Researcher: How does a small helical protein grip a surface where greasy side chains sit among acids and lysines? That is the problem posed by this site on a bacterial cytidyltransferase-like domain-containing protein.

The target is: MAKALVFGTFDVLHEGHKFFLTKAKELADELIAVVALDEYVEMIKKKKPVEDQYQRMENVRKTGIANEVVLSDKEIGTYIIVKEKNPDVIAFGYDQSELAEDFINWIKDNNLNIKTAVIDPFHPEQYKSSLLSK

The 68-residue starting binder is: QRRRAFSRRFRRAVRRMMREYRRARARGADASEIAELLVRRILREFGVSRGRLAAFFGIAPSDLEDDQ

Folding the sequences together gives this model.
Amino acid sequence: MAKALVFGTFDVLHEGHKFFLTKAKELADELIAVVALDEYVEMIKKKKPVEDQYQRMENVRKTGIANEVVLSDKEIGTYIIVKEKNPDVIAFGYDQSELAEDFINWIKDNNLNIKTAVIDPFHPEQYKSSLLSK
Amino acid sequence: QRRRAFSRRFRRAVRRMMREYRRARARGADASEIAELLVRRILREFGVSRGRLAAFFGIAPSDLEDDQ
């Protein structure tokens, strides 16, 4: 049974997050969503998330798309959660190509056999709903 | 190789930075001000973009953009 894993903040969950989760789920039989810690979000965004990590996890769970929702590792860079969950693929969004490339280098450095996928929208023009349709 | 050495140094520095952040939080310091200082230091020291640092934390660029 194939497993996919994704990382994300999922703060104030919206249709963009749900499409990403749905597309990632389509790559496998099960999907694991790893939710960034509050302190990770604050470090990167320079402000607290709108919703704390437990609320963000609950929001992802409520979509019913991910089979399992977990928090990021407490010790950054250990990737214990990736090793523990042993996914077959880690999926990244179309706009995450740099992220995917960086993670591929990390996998090689750590001698791991995990595939990476970029969820490329087959119809970029069809993504005009909220941003381009007007 | 050079990429491996850089990656190990970067990862070690980020991990130490997170420990500093946690200690400051435990002492009641303003966590947002400390986080901003520490992030700026990492970006400058290693010559990396915020996007690359975000990737290391598992945060997608779209999540950065969608923070309304």
């Amino acid at each position: 049974m194939a497993k996919a894993l994704v990382f994300g903040t999922f703060d104030v969950l919206h249709e963009g997050h749900k499409f990403f989760l749905t597309k990632a789920k389509e790559l496998a039989d099960e999907l694991i969503a790893v939710v960034a810690l509050d302190e990770y979000v604050e470090m990167i965004k320079k402000k607290k998330p709108v919703e704390d990590q437990y609320q963000r996890m609950e929001n992802v769970r409520k979509t019913g798309i991910a089979n399992e929702v977990v928090l990021s590792d407490k010790e950054i860079g250990t990737y214990i959660i990736v090793k523990e969950k042993n996914p077959d693929v880690i999926a990244f969004g179309y706009d995450q190509s740099e992220l995917a490339e960086d993670f591929i280098n990390w996998i090689k450095d750590n001698n791991l056999n995990i595939k990476t996928a970029v969820i490329d929208p087959f119809h970029p023009e069809q993504y005009k709903s909220s941003l381009l349709s007007k | 190789q050079r990429r491996r050495a850089f990656s190990r140094r970067f990862r070690r520095a980020v991990r130490r930075m997170m420990r500093e952040y946690r200690r400051a939080r435990a002492r009641g310091a303003d966590a947002s001000e400390i986080a901003e200082l520490l992030v700026r230091r990492i970006l400058r020291e290693f010559g990396v973009s915020r996007g690359r640092l975000a990737a290391f934390f598992g945060i997608a660029p779209s999540d950065l953009e969608d923070d309304q």

Modeller: Every structure here, and every gain, loss or tie, is computed rather than measured. Initially, the binder's helices cover target Met43, Ile44 and Ile76, while its arginines reach target Glu39, Glu75 and Asp109. Each design is compared with the parent sequence, the best so far.

Researcher: Is Tyr21His with Leu64Phe a gain, a loss or neutral for binding?

Modeller: A predicted loss. His21 still touches target Met43 but lacks the tyrosine's hydrogen bond to target Glu42. Phe64, in binder helix 4, gains contact with target Ile44, apparently without compensating.

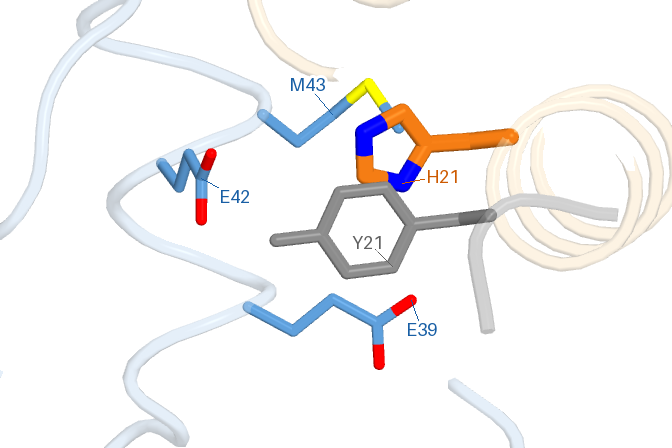
Tyr21His beside target Glu39, Glu42 and Met43, with the old side chain gray, the new one orange and target residues blue. Throughout, dashed lines are the polar contacts of just the one model drawn; a bond that most other predictions lack is treated as absent in the text.

Researcher: How would Val14Ile, Tyr21Phe, Ala55Ser and Ala60Ile change engagement?

Modeller: Predicted engagement is about unchanged. Ile14 keeps target Ile76, Ser55 meets target Glu98, and Ile60 only grazes target Asp95. Phe21 rests against target Glu42 and Met43 without the hydrogen bond, which suggests that bond is dispensable here.

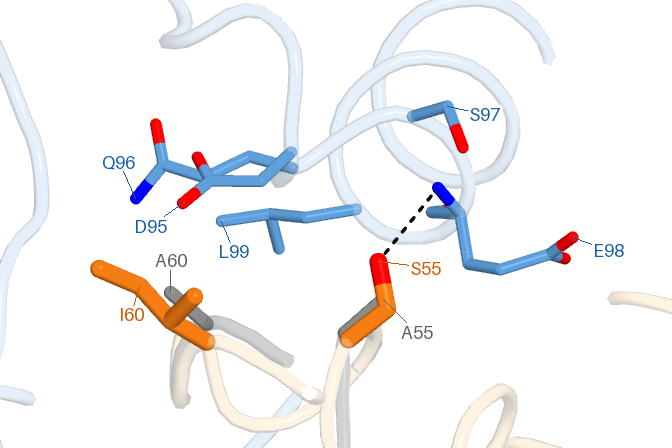
Ala55Ser and Ala60Ile near target Asp95, Glu98 and Leu99, with the old binder overlaid on the new pose.

Researcher: Tyr21Glu, Ser32Met, Val39Leu and Ala60Pro: tighter, looser or the same?

Modeller: Far looser, by prediction. The binder has no reliable placement, so its contacts cannot be read. Glu21 would put an acid beside target Glu42, a plausible repulsion, but any of these edits could contribute.

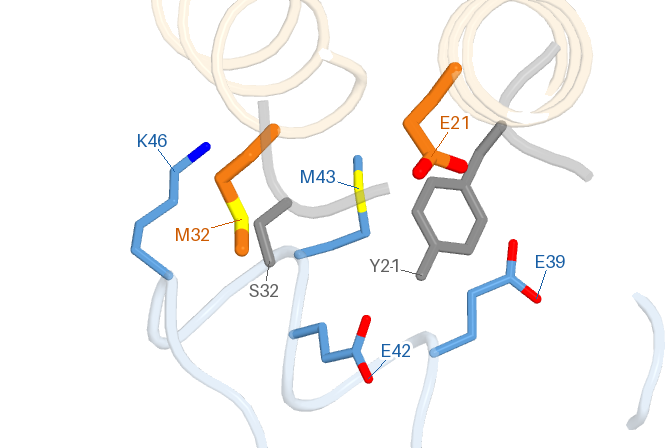
Tyr21Glu and Ser32Met with target Glu39, Glu42, Met43 and Lys46.

Researcher: How would you label Arg3Gln, Met17Glu, Phe56Arg and Pro61Met?

Modeller: Neutral in the predictions. The binder shifts, and Arg56 in helix 3 trades target Ile76 and Gly77 for a hydrogen bond to Tyr79 and a salt bridge to Asp102. Met61 reaches target Lys45, while Glu17 largely releases target Met43. These exchanges may cancel.

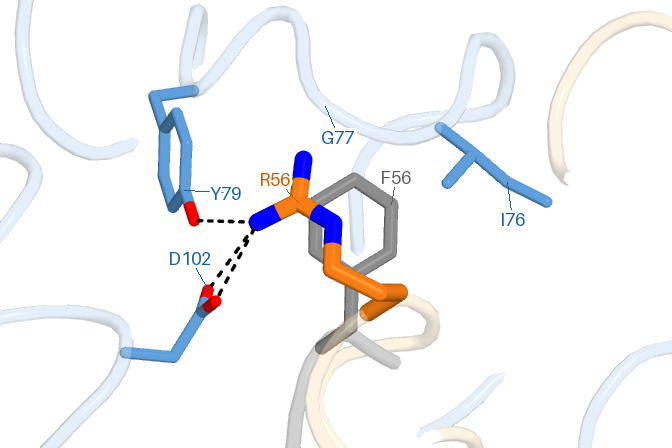
Phe56Arg among target Ile76, Gly77, Tyr79 and Asp102.

Researcher: What do Ala31Leu and Glu36Ser do to engagement?

Modeller: They are predicted to strengthen it, and both enter the parent sequence. In binder helix 2, Ala31 hardly reached target Glu42, whereas leucine lies against Glu42, Lys46 and Lys47. The carbon stems of charged residues probably give it a nonpolar surface to cover. Ser36 keeps target Lys46, and its contribution cannot be separated.

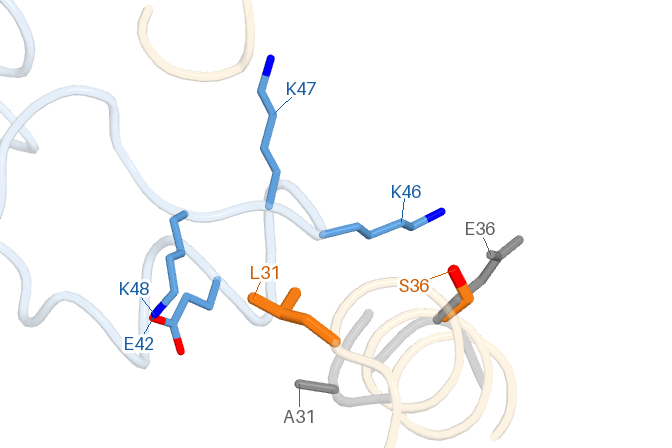
Ala31Leu and Glu36Ser near target Glu42, Lys46 and Lys47, with the old binder overlaid on the new pose.

Researcher: Your verdict on Gly51Arg with Asp63Glu?

Modeller: Tighter, as modelled, so both are kept. Glu63 in helix 4 retains its backbone hydrogen bond with target Lys45 and adds a salt bridge, plausibly through its longer reach. Its hydrogen bond to target Thr9 becomes simple contact. Arg51, like the glycine, only skims target Glu98.

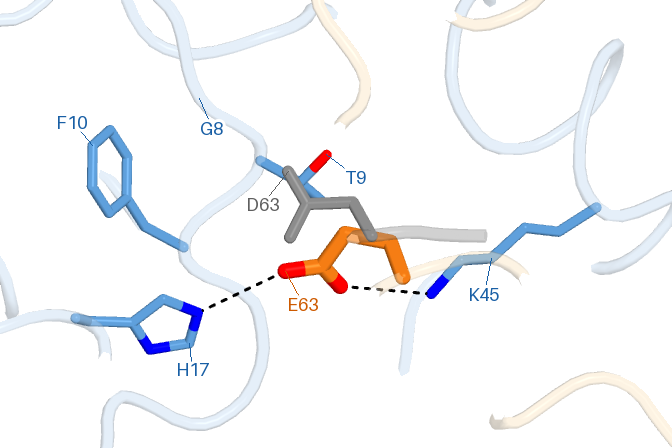
Asp63Glu beside target Thr9, Phe10 and Lys45.

Researcher: Gain, loss or neutral for Arg4Asn, Met17Gln, Ser36Ala and Phe56Met?

Modeller: A large predicted loss. Asn4 reduces a salt bridge with target Asp109 to a hydrogen bond, and binder Arg11 loses its bridge there too. Gln17 withdraws from target Met43, and Met56 leaves target Ile76 and Gly77. Several weakened contacts may add up.

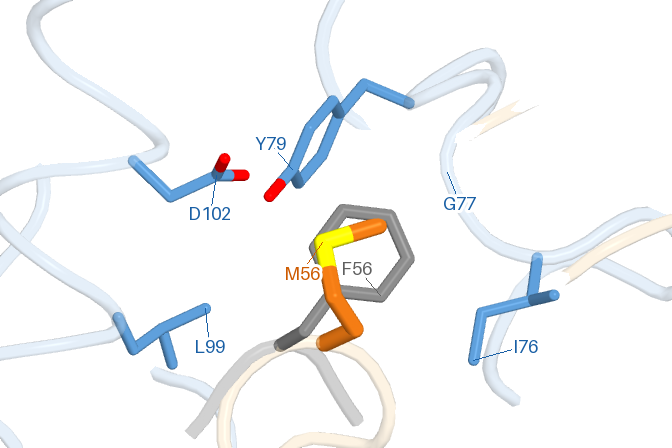
Phe56Met with target Ile76, Gly77 and Asp102.

Researcher: How does engagement respond to Arg19His and Phe56Arg?

Modeller: It is expected to stay about level. His19 replaces a salt bridge to target Glu75 with a hydrogen bond. Arg56 again gives up target Ile76 and pairs with Asp102, so this position seems able to serve either the greasy patch or the neighbouring acid.

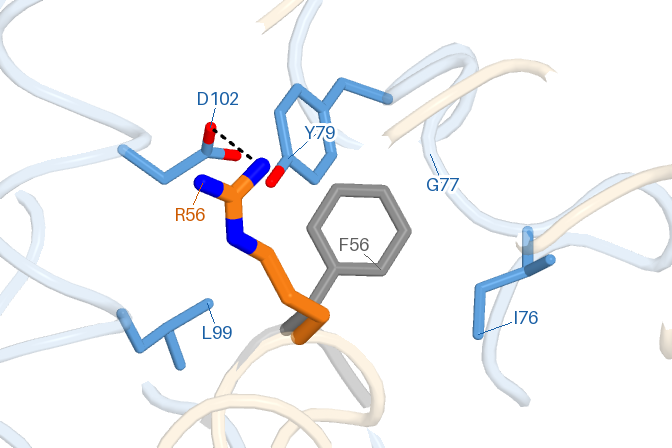
Phe56Arg with target Ile76, Tyr79 and Asp102.

Researcher: Tighter or looser with Ser7Phe, Ser32Glu, Arg50Met and Phe56Val?

Modeller: Tighter in the model, and all four join the parent sequence. Phe7 covers target Glu101 and Asn105, where serine made little contact. Met50 lies against target Ile44 and removes a positive charge near target Lys46, likely a relief despite a lost hydrogen bond. Val56 keeps target Ile76, and Glu32 remains peripheral. No edit can take sole credit.

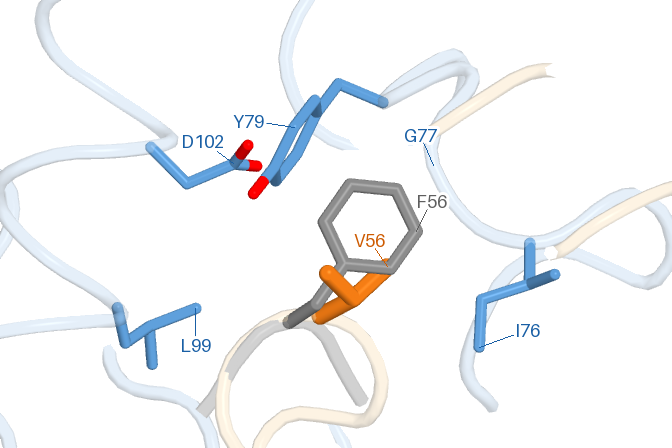
Phe56Val near target Ile76, Gly77 and Asp102.

Researcher: Which label fits Val14Ala, Met17Ala, Val39Thr and Pro61Ser?

Modeller: A predicted gain, and all are carried forward. Unlike proline, Ser61 has a backbone NH and a hydroxyl, and it hydrogen-bonds to the backbone of target Asp95. Thr39 keeps target Met43. The alanines mostly relinquish target Ile76 and Met43, perhaps letting helix 1 settle, since binder Arg15 now bonds to Ile76's backbone and binder Met18 reaches target Tyr40.

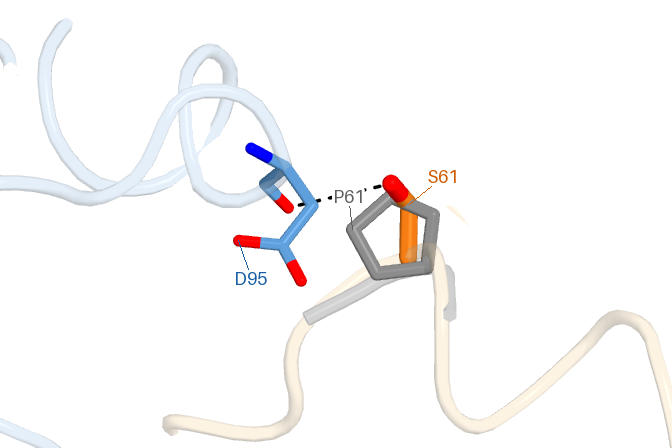
Pro61Ser beside target Asp95.

Researcher: Would Arg4Asp and Arg25Pro alter engagement?

Modeller: They are predicted to weaken it. Asp4 hydrogen-bonds to target Asn105 but loses the salt bridge to Asp109. Pro25 removes a like charge near target Lys48, yet proline may distort the helix, and binder Leu31 loses target Glu42 and Lys46.

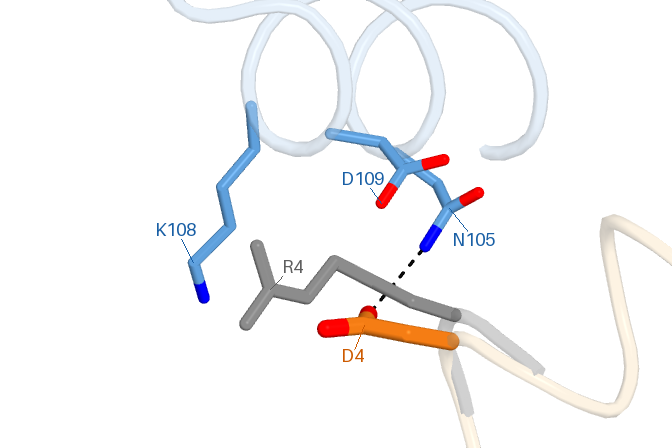
Arg4Asp with target Asn105, Lys108 and Asp109.

Researcher: What is the verdict on Tyr21Arg and Ala35Ser?

Modeller: Much the same predicted binding. Arg21 turns the hydrogen bond with target Glu42 into a salt bridge and still touches target Met43, its long stem perhaps standing in for the ring. Ser35 preserves alanine's contacts with target Met43 and Lys46.

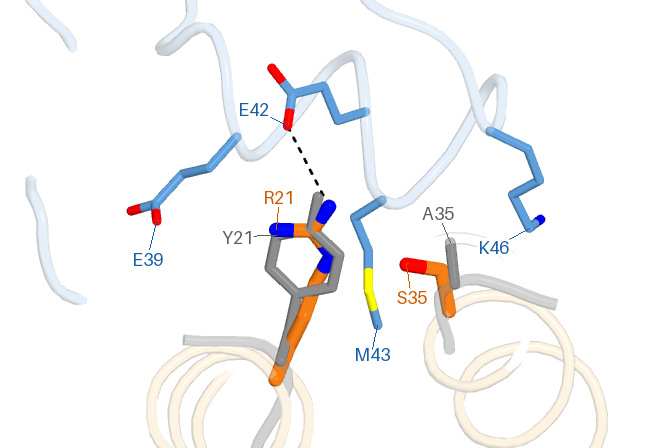
Tyr21Arg and Ala35Ser near target Glu42, Met43 and Lys46.

Researcher: How do you classify Arg3Asp, Arg11Lys, Met18Phe and Glu63Gln?

Modeller: Neutral, as computed. Asp3 and Gln63 forfeit salt bridges to target Glu101 and Lys45. Lys11 keeps target Asp102 but loses Trp106 and Asp109. Phe18 adds target Ile76 to methionine's contacts, which may offset those losses.

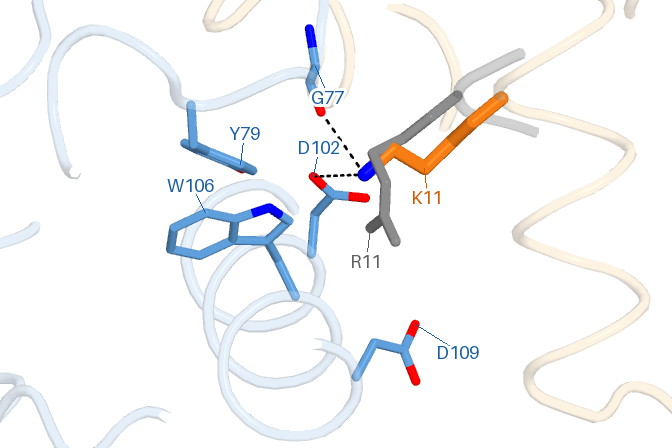
Arg11Lys among target Gly77, Asp102, Trp106 and Asp109.

Researcher: What happens to engagement with Arg15Val and Tyr21Gln?

Modeller: It weakens in the prediction. Arg15 spanned target Glu75, Ile76 and Thr78 and bonded to Ile76's backbone, while valine merely touches Ile76. Gln21 keeps target Met43 but trades the Glu42 hydrogen bond for one to Glu39's backbone. Either edit could be responsible.

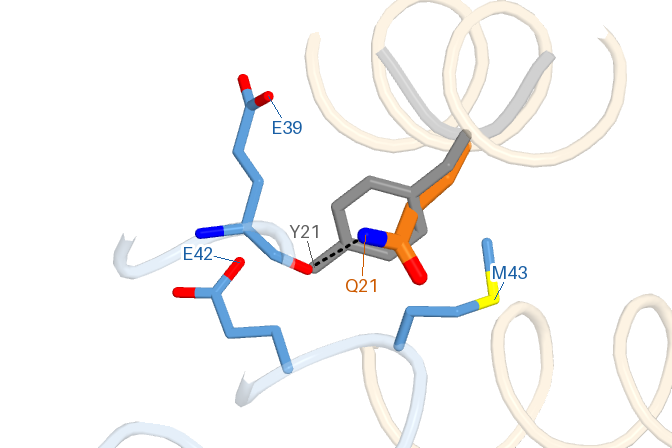
Tyr21Gln beside target Glu39, Glu42 and Met43.

Researcher: Tighter, looser or the same for Arg15Val, Glu63Asp, Leu64Phe and Asp67Lys?

Modeller: Looser, the model suggests. Val15 again reaches only target Ile76, and the shorter Asp63 loses the salt bridge to target Lys45. Phe64 gains contact with target Ile44 and Lys45, while Lys67 finds no lasting partner.

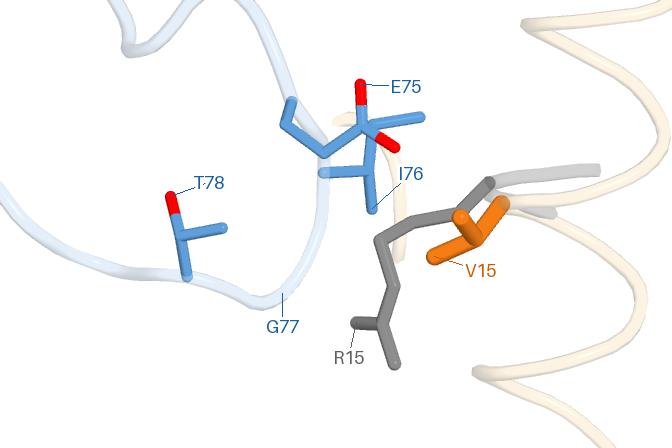
Arg15Val with target Glu75, Ile76 and Thr78.

Researcher: Are Arg3Asn and Arg15Gly a gain, a loss or neutral?

Modeller: They are predicted to be neutral. Asn3 loses the bridge to target Glu101, and Gly15 scarcely meets target Ile76. The contacts don't explain this tolerance. It suggests that losing Arg15 is not enough to account for the results with valine.

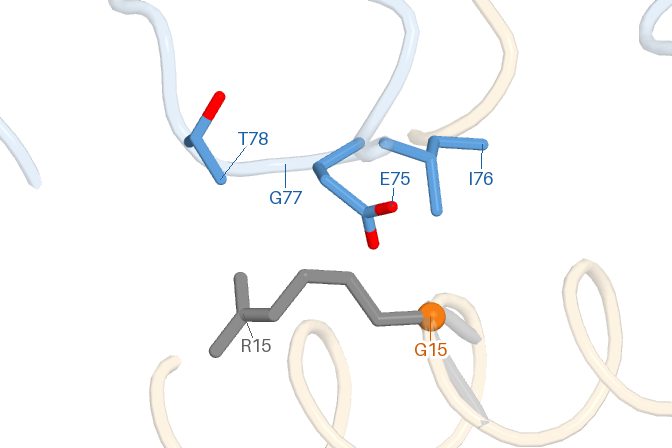
Arg15Gly with target Glu75, Ile76 and Thr78.

Researcher: How would Arg8Leu, Tyr21Arg, Arg22Gly and Ile59Val affect engagement?

Modeller: The prediction is that it weakens sharply. None of these positions retains a stable contact. The salt bridges from Arg8 to target Asp109 and Arg22 to target Glu39 vanish, as does Ile59's hold on target Val41 and Ile44. Arg21 was tolerated earlier, so the other edits or the combination seem likelier causes.

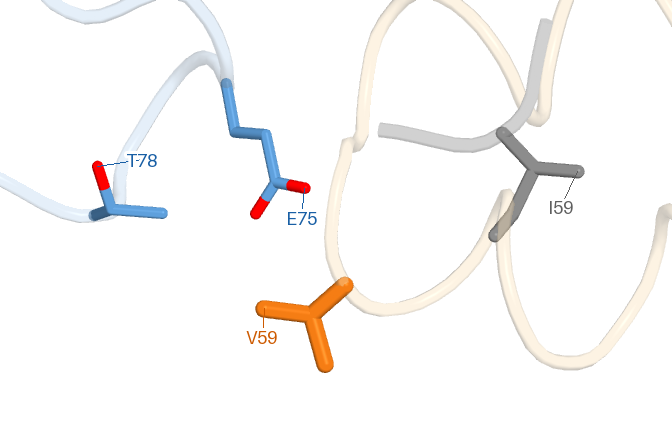
Ile59Val with target Glu75 and Thr78, the old binder overlaid on the new pose.

Researcher: Your call on Ala35Thr and Ala54Glu?

Modeller: Looser predicted binding. Thr35 still meets target Met43 and Lys46, and Glu54 still meets target Ile44, but binder Ser61 loses its bonds to target Asp95. Extra bulk, or a charge against isoleucine, may nudge the binder out of position.

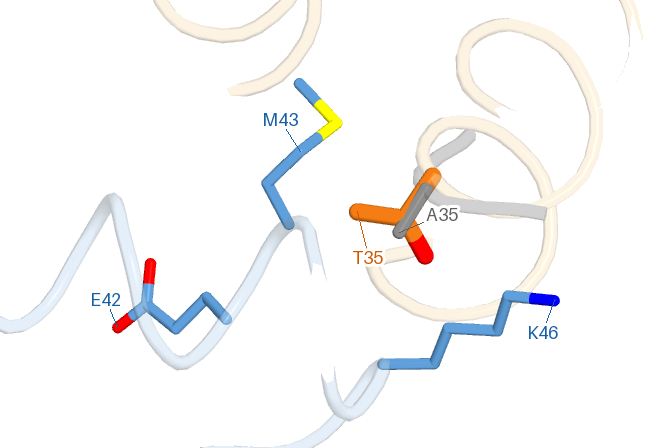
Ala35Thr beside target Glu42, Met43 and Lys46.

Researcher: What label goes on Ala14Tyr, Arg25Lys, Arg52Lys and Ala54Val?

Modeller: A large computed loss. Tyr14 reaches target Met43 and Ile76, Lys25 pairs with target Glu42, and Val54 keeps target Ile44, but Lys52 loses the bridge to target Glu101. The contacts hardly explain so large a drop, though crowding where the alanines sat is possible.

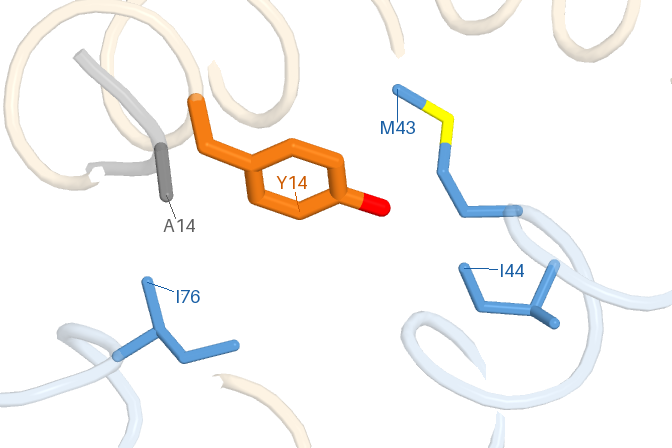
Ala14Tyr among target Met43, Ile44 and Ile76.

Researcher: Which design comes out best overall?

Modeller: The parent sequence completed by Val14Ala, Met17Ala, Val39Thr and Pro61Ser. It is predicted to bind far better than the start, with a confidently modelled interface.

Its sequence is: QRRRAFFRRFRRAARRAMREYRRARARGADLEEIASLLTRRILREFGVSMRRLAAVFGIASSELEDDQ

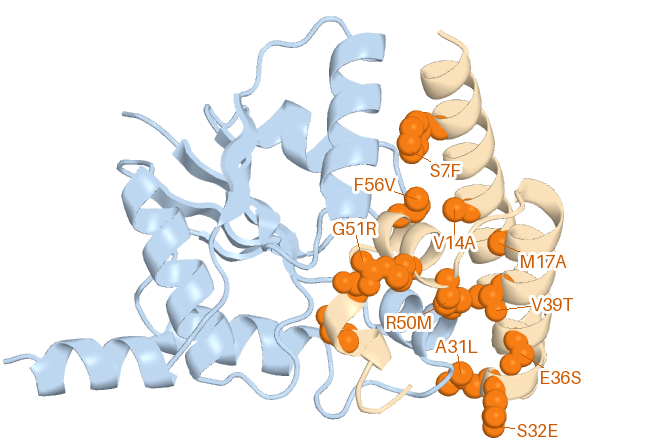
The final complex, with the target pale blue, the binder pale orange and side chains that differ from the start as orange spheres.

Researcher: So what does this target want from a binder?

Modeller: The predictions favor nonpolar cover for target Tyr40, Val41, Met43, Ile44 and Ile76, supplied by binder Met18, Met50, Leu53, Val56, Phe57 and Ile59. At the edges, they favor binder Leu31 against the target's lysine stems, Phe7 over target Asn105, and tyrosine, phenylalanine or sometimes arginine at 21 over target Met43.

Around that core, they favor binder arginines at 4, 8, 11, 22 and 52 facing target acids, Glu63 reaching target Lys45, and Ser61 bonding to target Asp95's backbone. Small residues appear to suit binder positions 14, 17, 35 and 54. Designs fared worse with a large ring at 14, branching at 35, larger residues at 54, an acid at 4 or 21, or proline at 25. Those edits all came in combinations, so they are cautions rather than isolated effects.